# Mutating a nanobody against a NusG-like protein

The target is a NusG-like protein from Acidobacteriota, possibly a single domain of it: MYAATKPLPWFALRVRARSAKTTATLLGHKGYEWFLPLYKSKRRWSDRVKELELPLFPGYLFCRLDLDNRLPVLQTPGVVNIVGIGKTPIPLEDEEISAIQCIVKSGLSAQPWPFLQLGQQVRIDRGPLSGLEGIVVHLKSQHRLVVSIKLLERSVAVEIEAGWVMALRP

The starting binder is a 118-residue nanobody (VHH): QVKLEESGGGLVQAGGSLRLSCAASGRTFSINLMGWFRQTPGKERELVAAISSSGGTAHYADSVKGRFTISRDNAKSTVYLQMNSLKPEDTAVYYCAADRLGFGSQYWGPGTQVTVSS

Backbone model:
Amino acid sequence: MYAATKPLPWFALRVRARSAKTTATLLGHKGYEWFLPLYKSKRRWSDRVKELELPLFPGYLFCRLDLDNRLPVLQTPGVVNIVGIGKTPIPLEDEEISAIQCIVKSGLSAQPWPFLQLGQQVRIDRGPLSGLEGIVVHLKSQHRLVVSIKLLERSVAVEIEAGWVMALRP
Amino acid sequence: QVKLEESGGGLVQAGGSLRLSCAASGRTFSINLMGWFRQTPGKERELVAAISSSGGTAHYADSVKGRFTISRDNAKSTVYLQMNSLKPEDTAVYYCAADRLGFGSQYWGPGTQVTVSS
């Protein structure tokens, strides 16, 4: 591709319960770029463990859109509104969405996390998350990188290796 | 319930500066987003600037980028709009707004007049 135009901003859509995948499919048919970050969660049943795909941001779906042409998004079944103040949508930071996309692509163990604003800031130097920034959390023998979508006040934690961050090495 | 009250409006010469304040009272810890809108007669309110509760995310209308700065003091439940290099086109009633993400609840102040003379 030779076009040098800036991509449209990301927005968070509030979606009705249990409708995120269907809504994403409908937006895709309309030509929108969407992102529904999922993670795998295991549940124990009497004789087996069942693996489920759950949203990292329940009730939200991310979509690049042009605010001047927002009506087809708003008319899509399952869309409640576009996150903002009043009737004015507010775009998300591209870096925040890119970080979540990187985490999902990596296949590393990730999960929703309580919103975290303060802590040891790090940048990942090695591994599949190289270049990402976030807050490192140490829990028992595990290290996690916490990234956030600040507009939503929601976070995601992903398991990392100590060697991926120089500050985590003795 | 949240109540918002703006202050700091007034008359200023083009090229001048004003600082608007919006004090929030009531159950303010539940507010996730605050911002400033402006309205001229016969037009809808337009967003000027918004800021998240963390203060880490600020958004501006294109018409004010580089001239206006939004900031927030969560300890005082107050949001500020520093308006520099004012133009006659900035003349409007400025409204403070607050919103709770996830519920669509929104609160408005009564507005403060800003008038920029040429």
């Amino acid at each position: 591709m030779y076009a040098a135009t800036k991509p449209l901003p990301w927005f968070a859509l509030r979606v009705r319960a249990r409708s995120a995948k269907t809504t994403a499919t409908l937006l895709g048919h309309k030509g929108y770029e969407w992102f529904l970050p999922l993670y795998k969660s295991k549940r124990r049943w009497s004789d087996r463990v069942k693996e489920l795909e759950l949203p990292l941001f329940p009730g939200y779906l991310f979509c690049r859109l042009d605010l001047d042409n927002r009506l087809p998004v708003l008319q899509t079944p399952g869309v409640v509104n576009i996150v903002g103040i009043g009737k004015t949508p507010i775009p998300l930071e591209d870096e925040e969405i890119s970080a979540i996309q990187c985490i999902v692509k990596s296949g590393l163990s990730a999960q929703p996390w309580p919103f975290l604003q303060l802590g040891q800031q790090v940048r990942i130097d090695r591994g599949p998350l190289s270049g990402l920034e976030g807050i490192v959390v140490h829990l028992k023998s595990q290290h996690r990188l916490v990234v956030s979508i600040k507009l939503l006040e929601r976070s995601v934690a992903v398991e990392i290796e100590a060697g991926w961050v120089m500050a985590l090495r003795p | 319930q949240v109540k918002l009250e703006e202050s700091g409006g007034g008359l200023v010469q083009a090229g001048g500066s004003l600082r608007l304040s919006c004090a929030a009272s009531g159950r303010t810890f539940s507010i996730n987003l605050m911002g400033w809108f402006r309205q001229t007669p016969g037009k809808e309110r337009e967003l000027v600037a918004a800021i998240s509760s963390s203060g880490g995310t600020a958004h501006y209308a294109d018409s004010v980028k580089g001239r206006f700065t939004i900031s927030r003091d969560n300890a005082k439940s107050t949001v500020y709009l520093q308006m520099n290099s004012l133009k006659p086109e900035d003349t409007a009633v400025y409204y403070c707004a607050a919103d709770r993400l996830g519920f669509g609840s929104q609160y408005w102040g009564p507005g403060t007049q800003v008038t920029v003379s040429s």

Residues are numbered sequentially along each chain, not by an antibody scheme. Every structure here is a model, and every gain, loss or tie in binding comes from computation rather than measurement.

The site includes a target loop running from Gly84 to Pro91 and, nearby, the target's Leu151 and Glu153. The binder's CDR1, CDR3 and framework meet the loop, while CDR2 reaches both its far end and Glu153. Each design mutates the baseline, meaning the best design so far.

## CDR2 and CDR1 around the target's Leu151 and Glu153

S53P replaces a CDR2 serine that hydrogen-bonds to the target's Glu153. The design comes out far ahead in the prediction and becomes the baseline. Pro53 gives up the hydrogen bond and rests against Glu153 instead. Proline restricts the backbone, so it may hold CDR2 in a shape that suits the site, a benefit that could outweigh one polar contact.

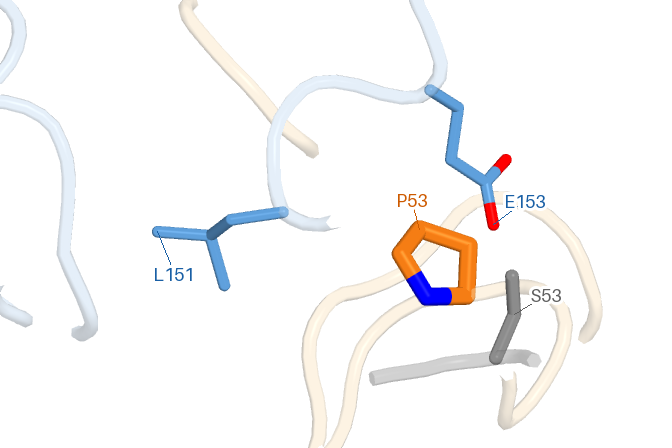
S53P beside the target's Leu151 and Glu153, with the old side chain in gray, the new one in orange and target residues in blue. Throughout, dashed lines are the polar contacts of just the one model drawn; a bond that most other predictions lack is treated as absent in the text.

L33F enlarges a CDR1 leucine that lies against the target's Gly84, Ile85 and Leu151. Predicted affinity decreases sharply, and Leu33 stays. The model no longer places the binder with confidence. Both side chains are hydrophobic, so the likely problem is shape: a rigid ring may not fit where the branched leucine does.

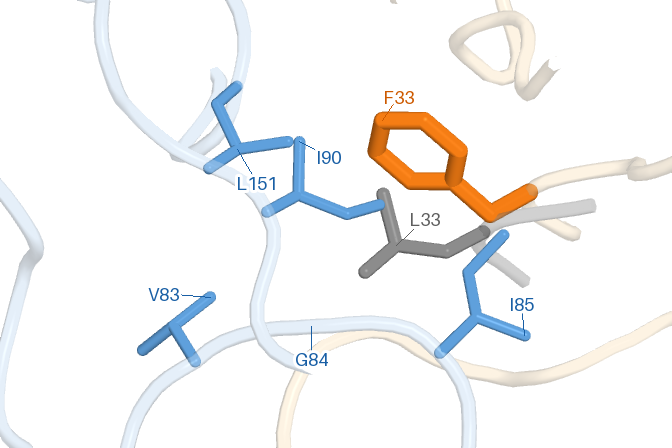
L33F overlaid near the target's Gly84, Ile85 and Leu151.

S54N changes a CDR2 serine that hydrogen-bonds to the target's Gln117 and Glu153. The mutation is predicted to be harmless, but without a gain it is not kept. Asn54 retains the Gln117 bond and a backbone bond to Glu153, and trades the side-chain bond to Glu153 for packing. Either small polar residue seems adequate.

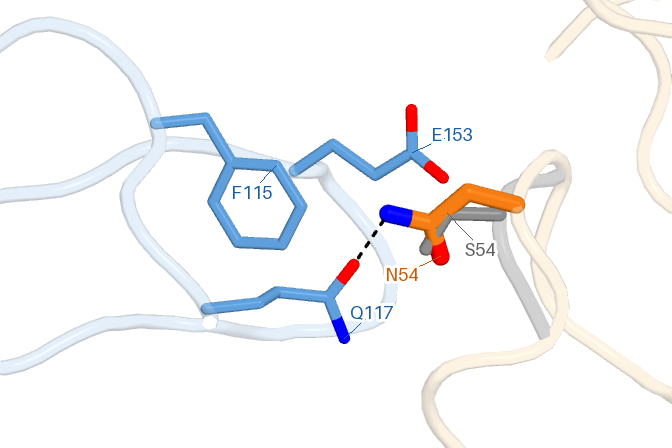
S54N with the target's Phe115, Gln117 and Glu153.

## CDR3 at the target's loop and Arg14

D99N removes the charge from a CDR3 aspartate that touches the target's Gly84 and Ile85 and hydrogen-bonds to the backbone of Gly86. It scores below the baseline and is dropped. Asn99 keeps the bond and the Ile85 contact but leaves Gly84. Elsewhere, the binder's Ala97 gains contact with Ile85 and its Leu47 loses the target's Ile90. A neutral amide may be a weaker partner for the backbone than a carboxylate.

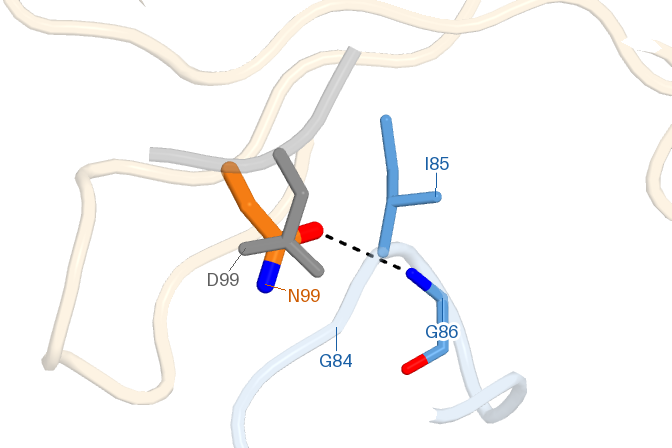
D99N against the target's Gly84, Ile85 and Gly86.

D99E lengthens the same aspartate, at the same three target residues, by one carbon. The design is level with the baseline in the prediction, so Asp99 remains. Glu99 makes the same contacts as Asn99, also without Gly84. That points to charge, more than the Gly84 contact, as the useful feature.

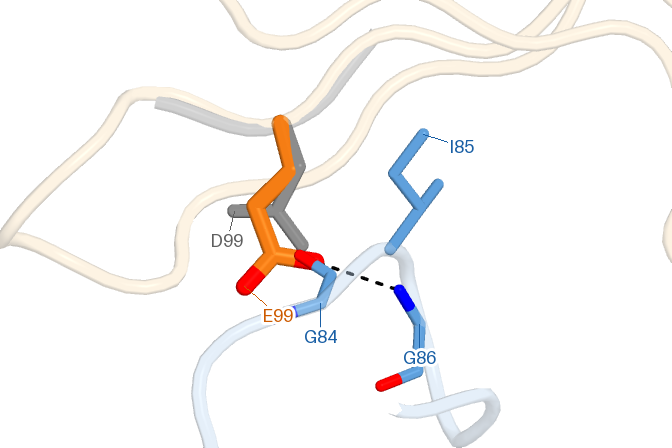
D99E against the target's Gly84, Ile85 and Gly86.

G102W puts tryptophan in place of a CDR3 glycine that only grazes the target's Arg14 and Asn81. It is predicted to be very harmful and is discarded. Trp102 does lie against Arg14, but two hydrophobic contacts disappear: binder Leu33 with target Leu151, and binder Leu101 with target Leu152. The bulky ring probably displaces the binder from more valuable packing.

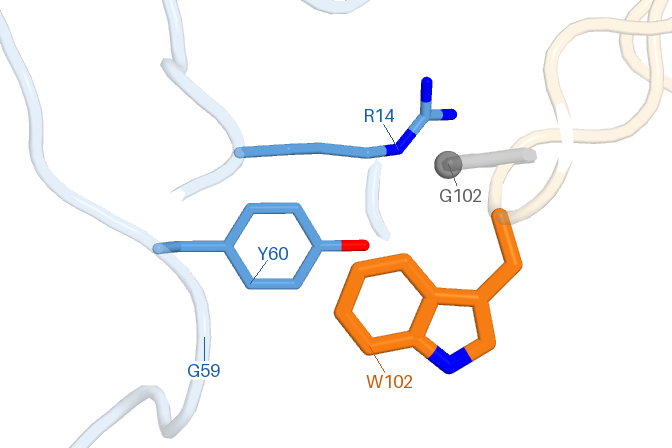
G102W near the target's Arg14, Gly59 and Tyr60.

## CDR2 at the target's Lys150, with CDR3

G56S and F103T come together. The binder's Gly56 just brushes the target's Lys150, and its Phe103 has no lasting target contact. Predicted affinity increases, and both mutations join the baseline. Ser56 now packs against Lys150, while Thr103 lightly touches the target's Arg14. The added packing could help, as could removing an unused aromatic group, but neither mutation is tested alone.

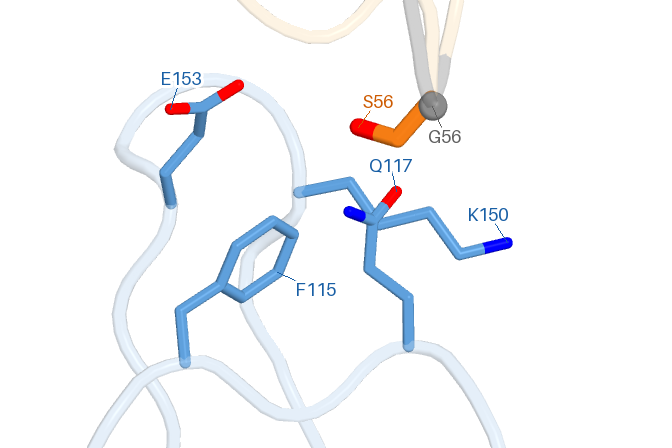
G56S among the target's Phe115, Gln117, Lys150 and Glu153.

D99S and L101F alter two CDR3 residues: the aspartate on the target's Gly84 to Gly86, and a leucine on the target's Leu152. The pair comes out behind in the prediction and is not adopted. Ser99 keeps the Ile85 contact and the Gly86 bond, and Phe101 still meets Leu152. Losing the charge would fit the D99N result, though the phenylalanine may share the blame.

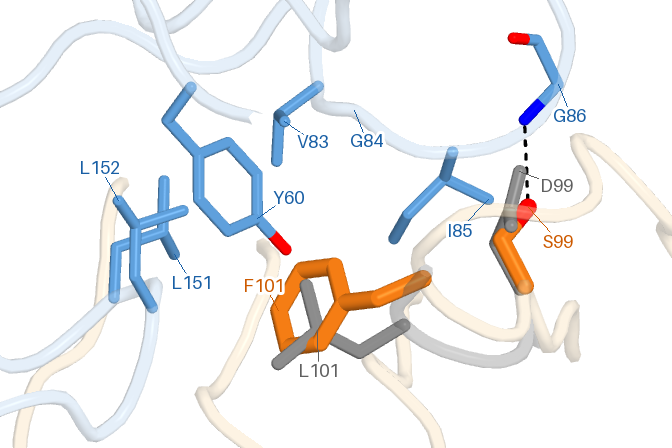
L101F and D99S with the target's Gly84 to Gly86, Leu151 and Leu152.

T57S trims a CDR2 threonine that contacts the target's Lys150 and Leu151, while Q106D changes a CDR3 glutamine lying on the target's Gly86. The design scores about the same as the baseline, which stands. Ser57 holds Lys150 but loses Leu151, and Asp106 stays on Gly86. Unless the effects cancel, threonine's methyl group contributes little.

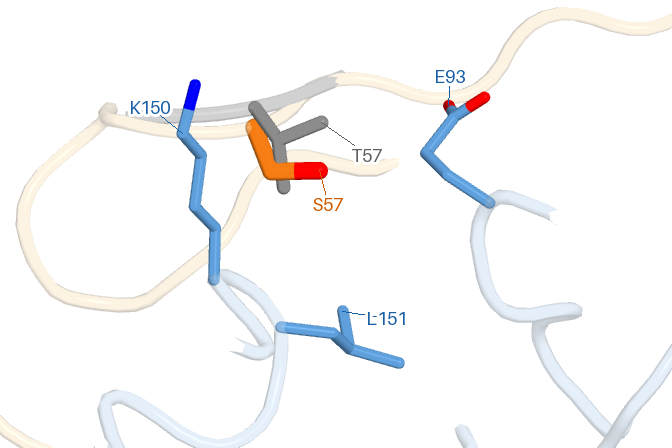
T57S near the target's Glu93, Lys150 and Leu151.

T57S, again at the target's Lys150 and Leu151, is next paired with G102E. The binder's Gly102 by now has a backbone hydrogen bond to the target's Arg14. Predicted affinity is essentially unchanged, and neither mutation is kept. Ser57 again touches only Lys150. Glu102 merely skims the target's Arg14 and Arg154, and the backbone bond to Arg14 passes to the binder's Leu101. Position 102 apparently accepts a flexible side chain, although the nearby positive charges bring no evident reward.

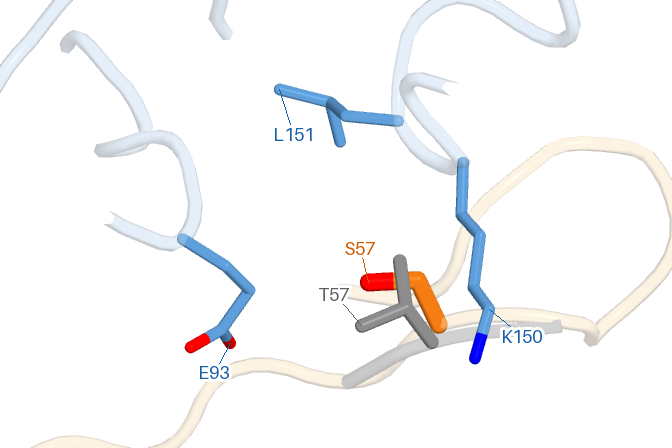
T57S, from the design that also carries G102E, near the target's Glu93, Lys150 and Leu151.

## CDR1, CDR2 and their flanking positions

M34S and A58Y change binder residues with only glancing contacts, Met34 to the target's Ile85 and Ala58 to its Glu93. The design scores far below the baseline and is set aside. The new residues touch the same partners just as faintly, so contacts do not explain the drop. Position 34 usually points into a nanobody's core, and serine could weaken the support for CDR1, but the tyrosine cannot be ruled out.

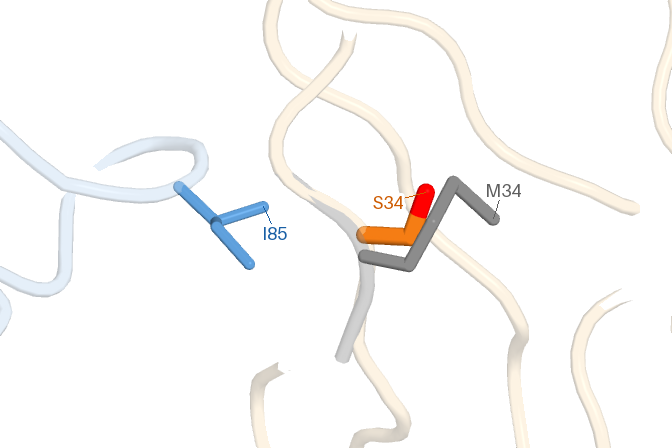
M34S beside the target's Ile85.

L33N makes the binder's leucine on the target's Gly84, Ile85 and Leu151 polar, and T57R adds length and positive charge at the threonine on Lys150 and Leu151. Together they are predicted to be strongly harmful, and the baseline is retained. No reliable binding arrangement emerges. Asparagine is a poor match for a hydrophobic patch and arginine could be repelled by Lys150, so either may be responsible.

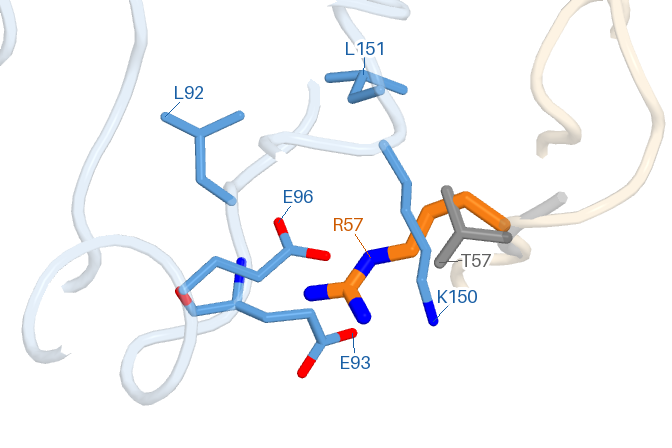
T57R laid onto the baseline's pose, near the target's Glu93, Glu96, Lys150 and Leu151.

P53S returns the binder's proline, which rests on the target's Glu153, to serine. The reversal falls far behind in the prediction, so Pro53 stays. The hydrogen bond to Glu153 comes back, but the binder's Thr57 loses the target's Lys150. This effect four residues away supports the idea that proline organizes CDR2.

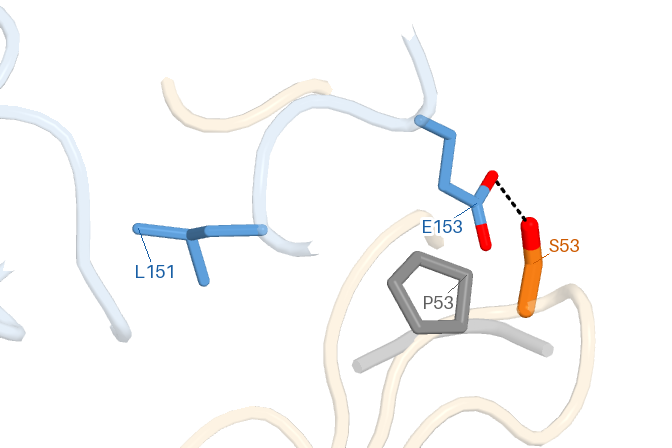
P53S beside the target's Leu151 and Glu153.

T28N changes a CDR1 threonine with no persistent target contact. The prediction is neutral, and the mutation is not carried forward. Asn28 also stays clear of the target, as might be expected for a polar swap outside the interface.

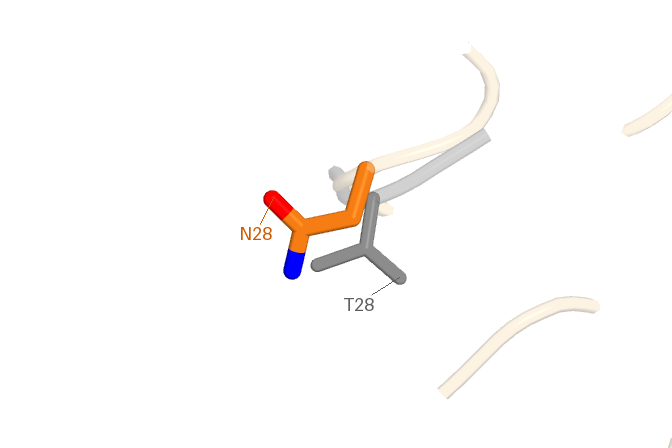
T28N, with no target residue close enough to be drawn.

A50I enlarges a CDR2 alanine that sits against the target's Ile90. Predicted affinity decreases, and Ala50 is retained. Ile50 reaches the target's Ile85 as well as Ile90, and the binder's Ser52 gains a hydrogen bond and packing with Glu153. However, the binder's Ser56 moves from the target's Lys150 to Phe115, and its Gln106 loses Gly86. The extra bulk seems to shift the binder into a poorer fit despite the new contacts.

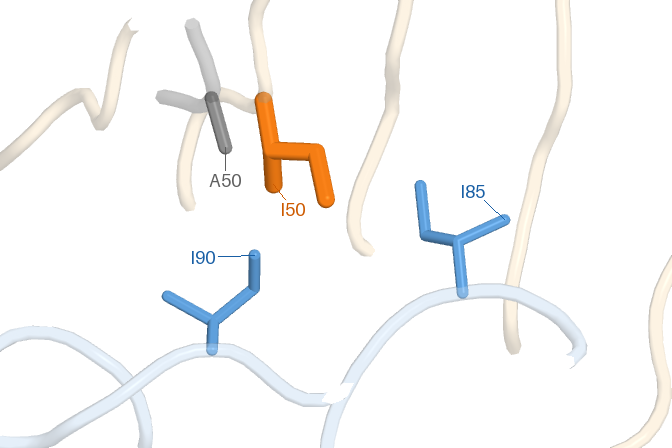
A50I with the target's Ile85 and Ile90.

L33F, at the leucine on the target's Gly84, Ile85 and Leu151, is combined with G35N, at a CDR1 glycine that grazes Ile85. The design scores far below the baseline and is dropped. Its placement on the target is uncertain. L33F alone has the same effect, so this says little about Asn35 except that it offers no rescue.

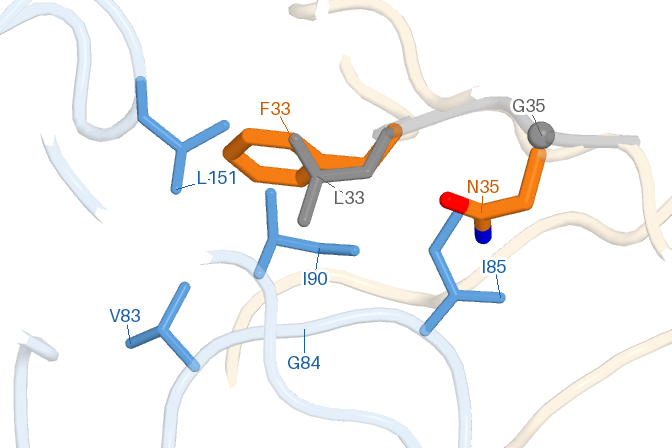
L33F and G35N laid onto the baseline's pose, near the target's Gly84, Ile85, Ile90 and Leu151.

L33P replaces that same leucine, and M34L changes the neighboring methionine that brushes the target's Ile85. Predicted affinity decreases steeply, and both are discarded. Again the model finds no dependable pose. Proline has less reach than leucine and may distort CDR1, although the share due to M34L is unknown.

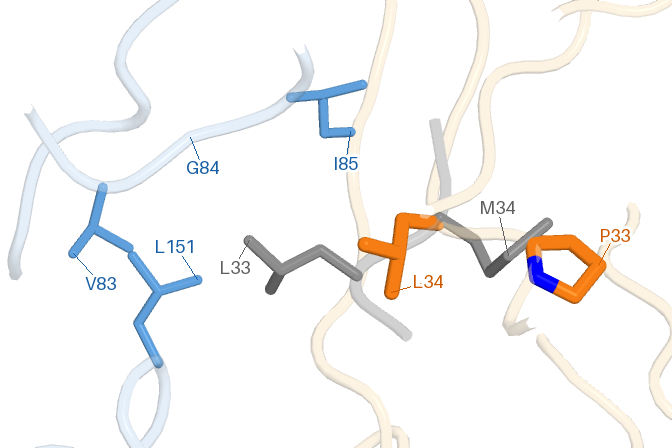
L33P and M34L laid onto the baseline's pose, near the target's Val83, Gly84, Ile85 and Leu151.

T57E puts an acid at the binder's threonine on the target's Lys150 and Leu151, and T103I changes the threonine that lightly touches Arg14. The design comes out behind in the prediction and is not kept. Glu57 contacts Lys150 but lies close to the target's negatively charged Glu93 and Glu96. The binder's Ser56 loses Lys150, and Ile103 makes no stable contact. Charge repulsion is a plausible cause, though T103I may contribute.

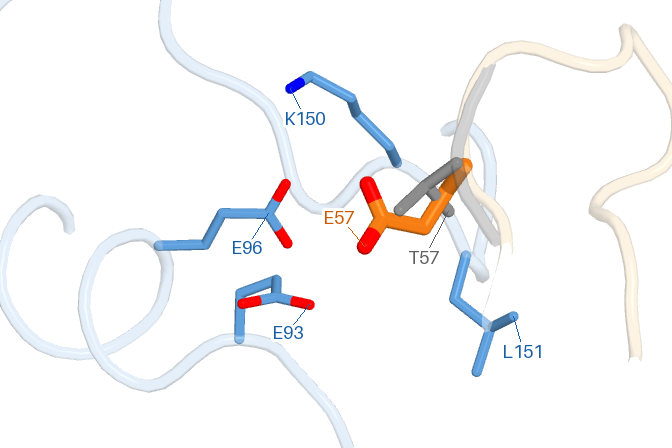
T57E among the target's Glu93, Glu96, Lys150 and Leu151.

## The resulting interface

The best design carries S53P, G56S and F103T. It comes out far ahead of the starting nanobody in the prediction, with a confidently modelled interface.

Its sequence is: QVKLEESGGGLVQAGGSLRLSCAASGRTFSINLMGWFRQTPGKERELVAAISPSGSTAHYADSVKGRFTISRDNAKSTVYLQMNSLKPEDTAVYYCAADRLGTGSQYWGPGTQVTVSS

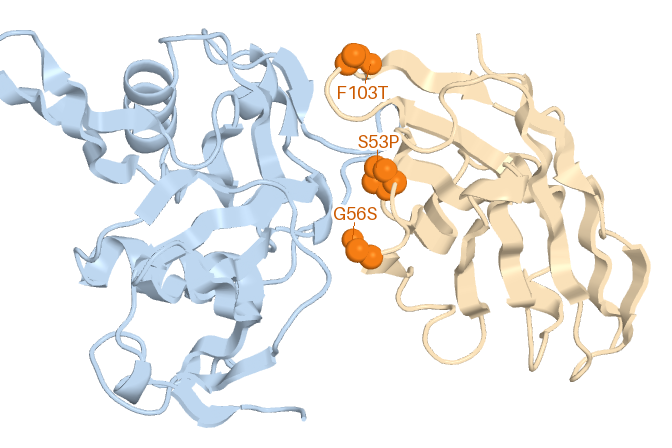
The whole final complex, with the target in pale blue, the binder in pale orange and the side chains that differ from the start as orange spheres.

The predictions favor a closely fitted hydrophobic center. The binder's Leu33 covers the target's Gly84, Ile85 and Leu151, and every design that replaces it loses a confident pose. Around it, the binder's Phe37, Leu47, Ala50 and His59 line the target's loop from Ile85 to Pro91, and its Leu101 meets Leu152.

In CDR2, the predictions favor proline at 53 against the target's Glu153, a small hydrogen-bonding residue at 54 for Gln117, and small neutral residues at 56 and 57 along Lys150. In CDR3, they favor an acid at 99 for the backbone of the target's Gly86. Ser56 and Thr103 are supported only as a pair.

The predictions argue against added bulk at binder positions 33 and 50, tryptophan at 102 and loss of the charge at 99. With less certainty, because the mutations come in pairs, they also discourage charge at 57 and combining serine at 34 with tyrosine at 58.